The target is an LGFP repeat-containing protein from Mycobacteriaceae.

Target sequence, possibly a single domain: MAPSSTGAAPTSTQIAGKNGTEYTVEGPILAKWETLNDEQKKDLGAPYDNQKNTLDNSGVYQQYDGGVLIYRNGGPVYLVWGKIRDAWNDNQASQGKLGYPTADEMKEPDGSYKSTFEHGTITWKEGDEKATVTAS

Starting nanobody, numbered sequentially along the chain: QVQLQESGGGLVQPGGSLRLSCAASGSTISKYPMGWYRQPPGKQREWVATISRSGDTYYADSVKGRFAISRDNAKNTVYLQMNDLKPEDTAVYYCNAFDDFEASWGQGTQVTVSS

Co-folded model of the target and the binder:
């Protein structure tokens, strides 16, 4: 049976990566992925690995060409991408001082982009080489 | 793929100091944020310190002001200077190289702080 939402929502599906390898998208990450609009799915691109536990096993993530879907166990799935993801990764992502995202990236009134994390925020203004990390 | 080997652990009295080293081979550490983690007896591995590729440093609250992480990309080595050691710092210490949610880990070095 191909992936389907008719009758009962599937708990997993296979999605092909750029190289033709199929990766499993499942559970809460699949549910989040299905909420993305066409433009977001295009920008996120294809997965290039199956989901994995974070290094301390406190959460689950799945890598995509354009970003990552990630959740702390028991929490909602959030999308982290772009220059904000680069800065977060440079701080060892969910395992560093900022912790997990607590919301999807949002555009601020001044036109910059902001992601909130358990222990801080990251902002990026278009044209900047790097995002700015603010730890709390 | 980078291979990591920690050294410098040992037995030390409270208030003492140790310097841990993490020697890398197989790749240059300049490509990676590097970190130190520790696993206390009977507990999960926990984050201690991170140093970004550009040298920015970050610390867990429990070690701020006592520990200092540094990197020497030319020697392909990361260090953890541990000062004012306390019994709760007793753990196996691991370094890692972080690559986009993946990590290469060393074998660990035991630090024991005991009166």

Everything said here about structures and binding comes from computational prediction, not from measurement.

## Mutant 1: Phe98Trp

Phe98Trp, in the binder's CDR3, greatly increased predicted affinity. Phenylalanine had rested against the target's Asn89, Gln92 and Ala93. Tryptophan kept those contacts, reached Gln95 and hydrogen-bonded to Asn89, including its backbone, so its larger ring and NH donor probably suited this polar surface. The binder's Asp61 also gained a salt bridge to target Lys97. This mutant became the working design.

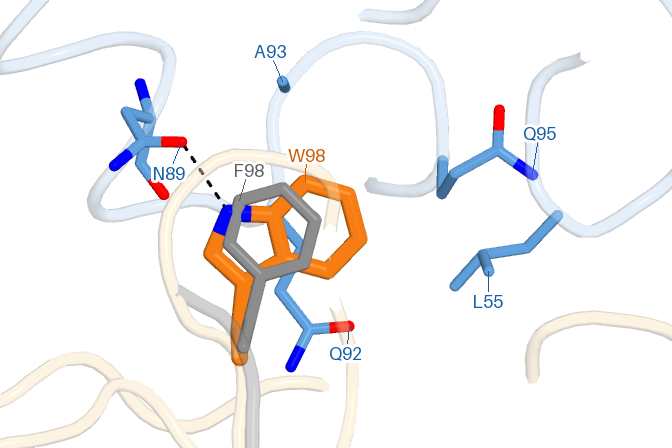
Phe98Trp near target Asn89, Gln92, Ala93 and Gln95, with the old side chain gray, the new one orange and target residues blue. Throughout, dashed lines are the polar contacts of just the one model drawn; the discussion ignores those that don't recur across predictions.

## Mutant 2: Phe101Met

With Phe101Met in CDR3, the nanobody was predicted to bind much more weakly. Phenylalanine had nestled among the target's Tyr61, Gln63, Val68, Ile70, Trp88 and Ala93, a largely hydrophobic pocket. The mutant could not be placed reliably on the target, suggesting that a flexible chain was a poor replacement for a flat, rigid ring.

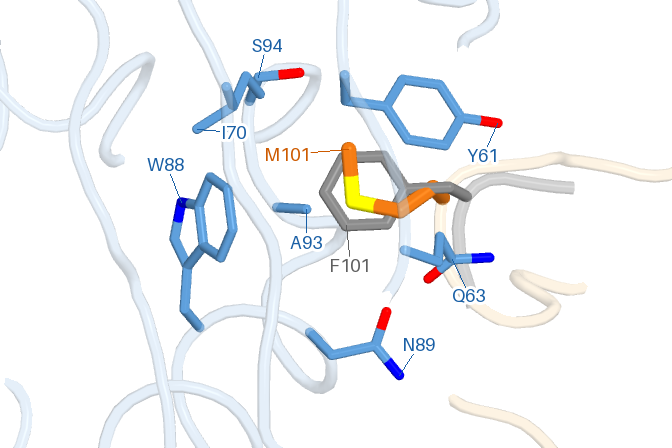
Phe101Met beside target Tyr61, Gln63, Ile70, Trp88 and Ala93.

## Mutant 3: Pro33Asn/Tyr58His

Pro33Asn/Tyr58His ranked far lower than the working design. Pro33, in CDR1, had touched the target's Asp90, and Tyr58, in CDR2, its Asn91. No dependable binding mode emerged. Losing proline's rigidity or shrinking the aromatic ring could each have mattered, but their effects could not be separated.

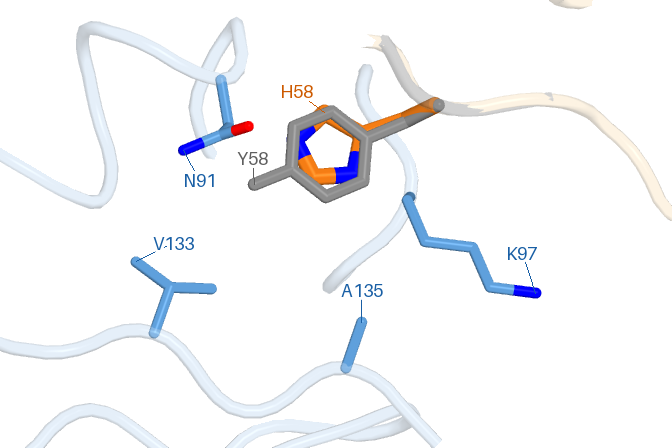
Tyr58His laid onto the earlier design's pose, near target Asn91, Lys97, Val133 and Ala135.

## Mutant 4: Tyr58Asn/Phe101Met

Predicted affinity decreased with Tyr58Asn/Phe101Met. Where tyrosine had leaned on the target's Asn91, asparagine hydrogen-bonded to Asn91 and Lys97. Met101 sat in the pocket but missed target Val68 and Ile70. The binder also lost Thr50's contact with Asn91, Asp61's salt bridge and Trp98's bond to the Asn89 backbone. The drop was smaller than with Phe101Met alone, so Asn58 may have partly compensated.

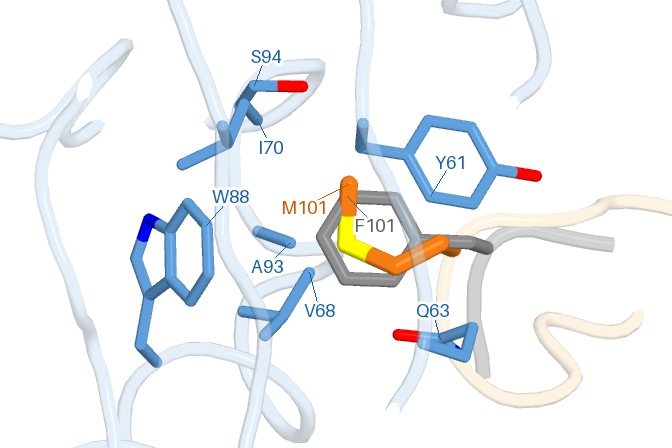
Phe101Met among target Tyr61, Gln63, Val68, Ile70 and Trp88.

## Mutant 5: Trp98Phe/Phe101Met

Trp98Phe/Phe101Met caused a large decrease in predicted affinity. Phe98 touched the target's Leu55, Gln92 and Ala93 but lacked tryptophan's hydrogen bonds to Asn89. Met101 made a backbone hydrogen bond to target Tyr61, yet again missed Val68 and Ile70. The binder's Ala103 reached Leu55, while its Trp47, Thr50 and Asp61 lost contacts. The result agreed with the earlier single substitutions at both positions.

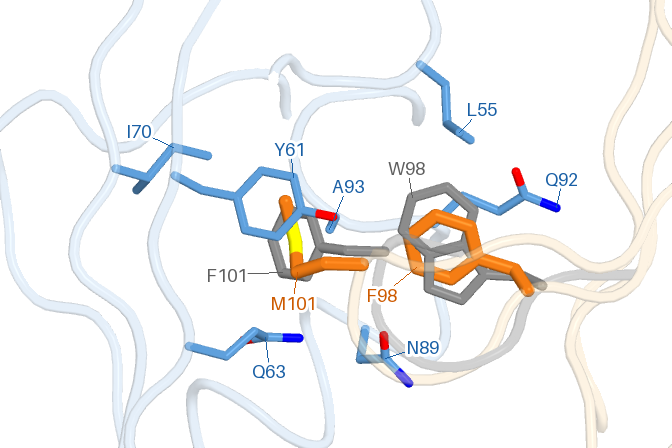
Trp98Phe/Phe101Met with target Leu55, Tyr61, Ile70, Asn89 and Gln92.

## Mutant 6: Gly35Lys

The CDR1 substitution Gly35Lys ranked much lower. Glycine had only grazed the target's Gln92, which accepted or donated hydrogen bonds with the binder's Tyr37 and Asn96. With lysine, the predicted complex was uncertain. A long, charged side chain probably crowded the space that Gln92 occupied.

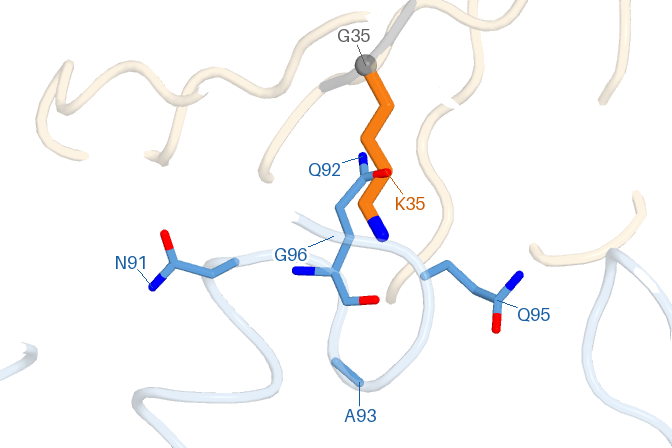
Gly35Lys superimposed on the earlier design's pose, near target Asn91, Gln92 and Gln95.

## Mutant 7: Phe101Tyr

The Phe101Tyr mutant was predicted to bind far more weakly. It added only a hydroxyl to the ring lying against the target's Val68, Ile70 and Trp88, yet no trustworthy pose was found. The pocket may have offered that polar group neither room nor a partner.

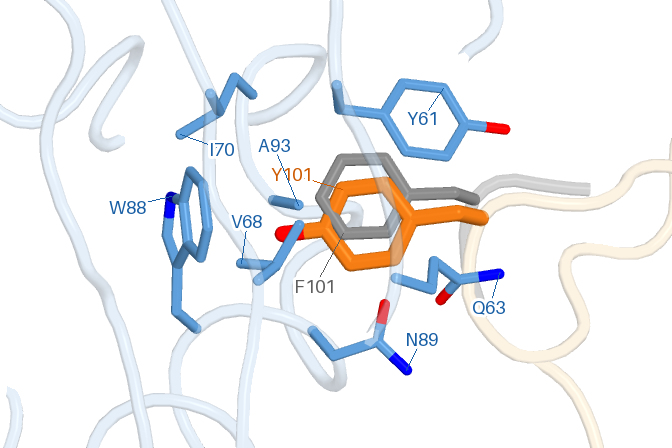
Phe101Tyr near target Tyr61, Val68, Ile70 and Trp88.

## Mutant 8: Asp100Ser

Asp100Ser, in CDR3, sharply decreased predicted affinity. Aspartate had hydrogen-bonded to the target's Tyr48 and Gln63 and formed a salt bridge with Arg85. The mutant had no reliable docking position. Serine is both shorter and uncharged, so either reach or charge could have been responsible.

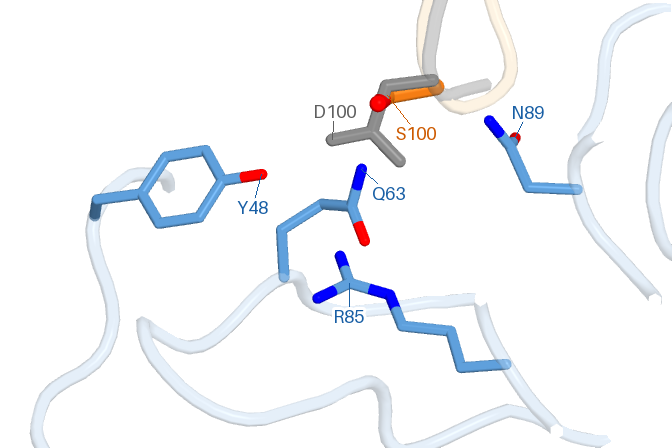
Asp100Ser with target Tyr48, Gln63, Arg85 and Asn89.

## Mutant 9: Gly35Ala

Gly35Ala ranked far below the working design. Like glycine, alanine only brushed the target's Gln92, but the surroundings changed. The binder's Tyr37 lost its hydrogen bond to Gln92 while Thr50 gained one, and the Trp47 and Thr50 contacts with target Lys97 and Asn91 disappeared. Even a methyl group seemed enough to disturb this close fit.

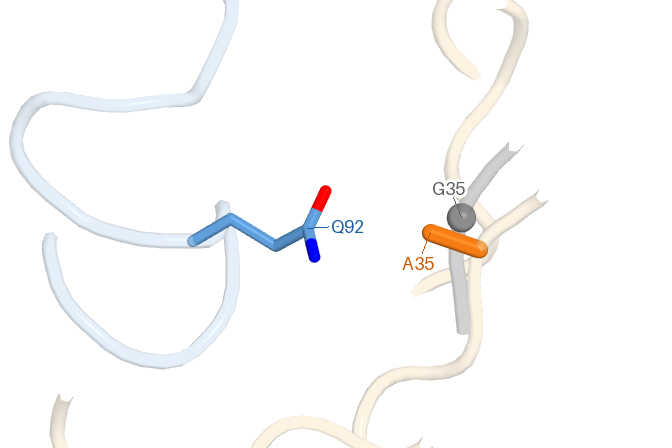
Gly35Ala next to target Gln92.

## Mutant 10: Glu102Pro

Predicted affinity fell steeply with Glu102Pro in CDR3. Glutamate had formed a salt bridge with the target's Lys52, and the mutant's placement was unresolved. Besides removing the charge, proline restricts the backbone, which could have displaced the neighboring Phe101.

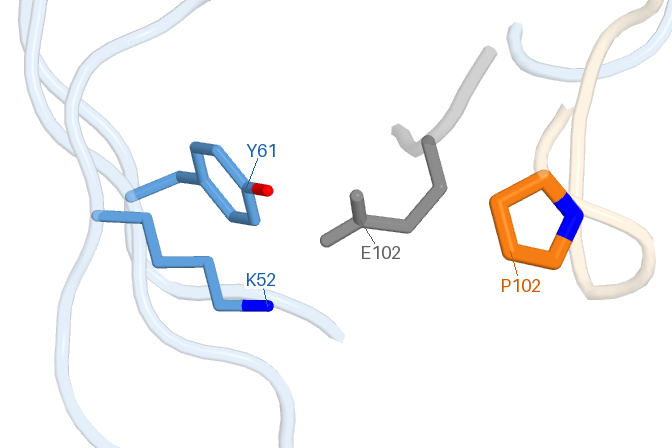
Glu102Pro overlaid on the earlier design's pose, beside target Lys52 and Tyr61.

## Mutant 11: Trp98Leu

Trp98Leu was predicted to bind much more weakly, and gave no credible complex. Leucine could neither hydrogen-bond through its side chain to the target's Asn89 nor offer a broad ring to Gln92, Ala93 and Gln95. Hydrophobicity alone was apparently insufficient here.

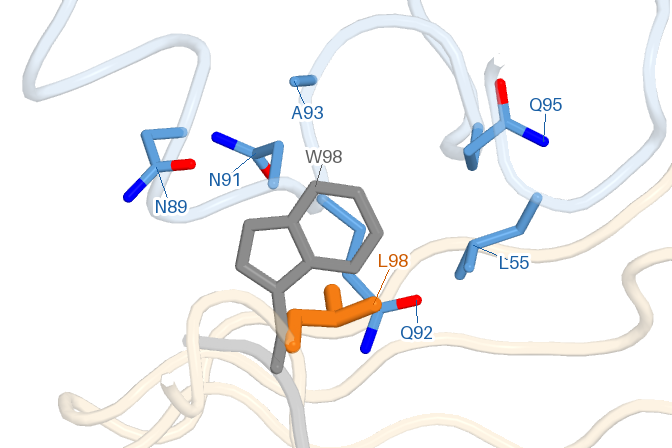
Trp98Leu placed on the earlier design's pose, near target Asn89, Gln92, Ala93 and Gln95.

## Mutant 12: Gly35Ala/Ser52Gly

Gly35Ala/Ser52Gly ranked lower. Ala35 again just skimmed the target's Gln92, and glycine at CDR2 position 52 gave up most of serine's contact with target Asp90. The binder's Thr50 lost its contact with Asn91, and Asp61 its salt bridge. The contacts did not explain why the decrease was milder than with Gly35Ala alone.

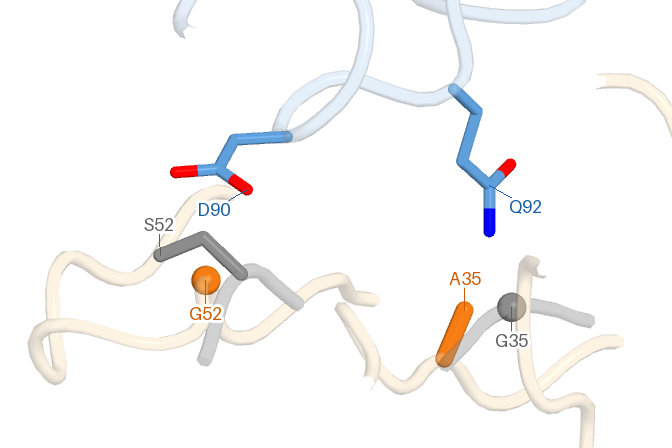
Gly35Ala/Ser52Gly with target Asp90 and Gln92.

## Mutant 13: Pro33Thr

Pro33Thr brought a large decrease in predicted affinity, leaving the binding mode in doubt. Proline had lain against the target's Asp90. Both threonine and the earlier asparagine replaced a rigid ring with a polar side chain, so proline may have helped by shaping CDR1 as well as by touching the target.

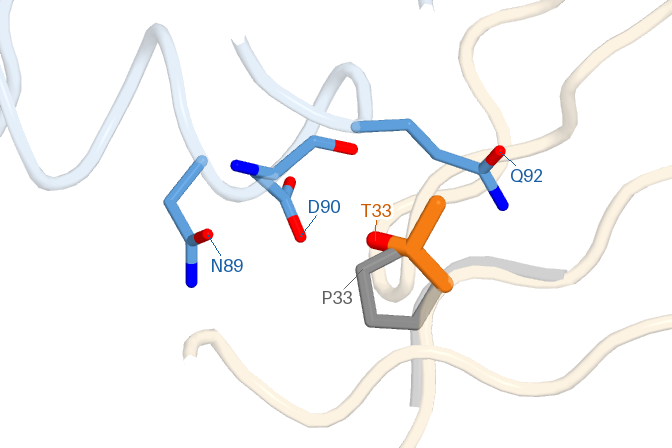
Pro33Thr laid onto the earlier design's pose, near target Asn89, Asp90 and Gln92.

## Mutant 14: Glu102Gly

The Glu102Gly mutant ranked much lower. It removed the side chain that had paired with the target's Lys52, and could not be docked with any certainty. Glycine and proline both lack the charge and both have unusual backbone preferences, so either explanation remained open.

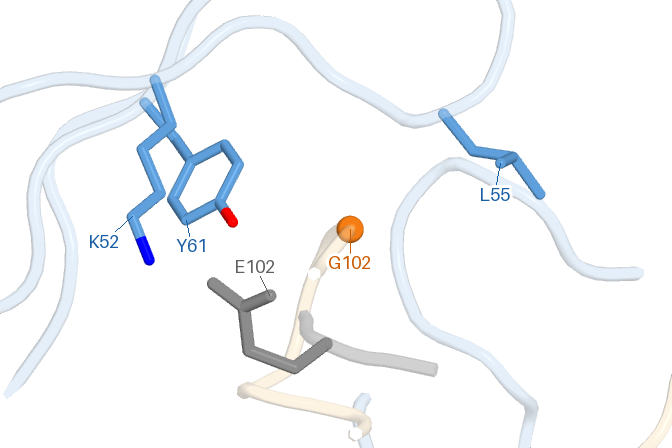
Glu102Gly near target Lys52, Leu55 and Tyr61.

## Mutant 15: Ser52Thr

With Ser52Thr, the nanobody was predicted to bind more tightly. Threonine kept serine's contact with the target's Asp90. Nearby, the binder's Arg53 gained a backbone hydrogen bond to Asp90 and Thr50 a hydrogen bond to Gln92, although Phe101 lost contact with target Gln63. The branched side chain may have settled CDR2 into a better position. This became the working design.

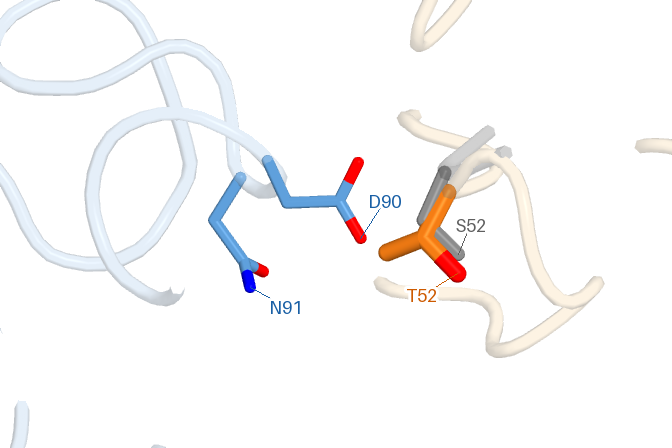
Ser52Thr beside target Asp90 and Asn91.

## Mutant 16: Asp100Asn/Glu102Leu

Asp100Asn/Glu102Leu produced a large increase in predicted affinity and was carried forward. Asn100 gave up the salt bridge to the target's Arg85, kept the hydrogen bonds to Tyr48 and Gln63, and restored a backbone bond to Gln63. Leu102 traded the salt bridge to target Lys52 for glancing contact with Lys52 and Tyr61, and the binder's Trp98 lost a contact with target Leu55.

Neither substitution was tested alone, and the contacts did not fully explain the gain. Still, both salt bridges were dispensable in this combination. In hindsight, Ser100 had more likely lacked reach, and Pro102 and Gly102 had more likely disturbed the loop.

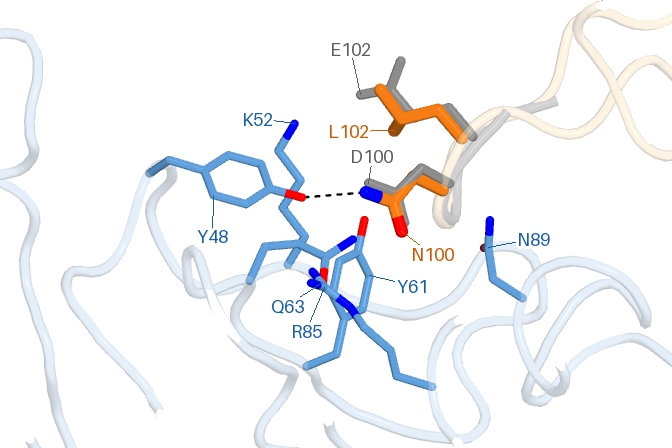
Asp100Asn/Glu102Leu with target Tyr48, Lys52, Tyr61, Gln63 and Arg85.

## The final design

The best design carried Ser52Thr/Phe98Trp/Asp100Asn/Glu102Leu. It ranked far higher than the starting nanobody, and its interface was predicted with confidence.

Final sequence: QVQLQESGGGLVQPGGSLRLSCAASGSTISKYPMGWYRQPPGKQREWVATITRSGDTYYADSVKGRFAISRDNAKNTVYLQMNDLKPEDTAVYYCNAWDNFLASWGQGTQVTVSS

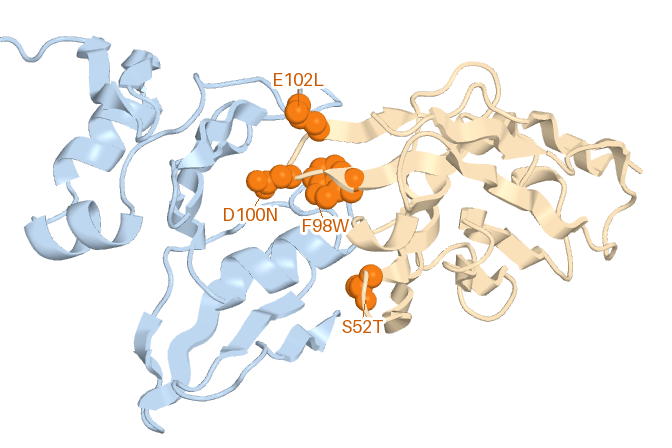
The final complex, with the target pale blue, the binder pale orange and side chains that differ from the start as orange spheres.

The predictions favored a binder anchored by CDR3. Position 98 needed tryptophan, covering the target's Asn89, Gln92, Ala93 and Gln95 and hydrogen-bonding to Asn89. Position 101 needed phenylalanine against target Tyr61, Ile70, Trp88 and Ala93. Position 100 suited a polar side chain long enough to reach target Tyr48 and Gln63, and the best-ranked combination was neutral Asn100 with Leu102.

Around the target's Asp90, the models favored keeping the binder's Pro33 and placing threonine at 52, alongside Arg53's salt bridge. Gly35 appeared to leave room for target Gln92 to hydrogen-bond with the binder's Tyr37, Thr50 and Asn96, while binder Trp47, Tyr58 and Asp61 met target Lys97.

The predictions argued against adding a side chain at 35, replacing proline with a polar residue at 33, and using a smaller side chain at 98. They likewise disfavored serine at 100, methionine or tyrosine at 101, and proline or glycine at 102.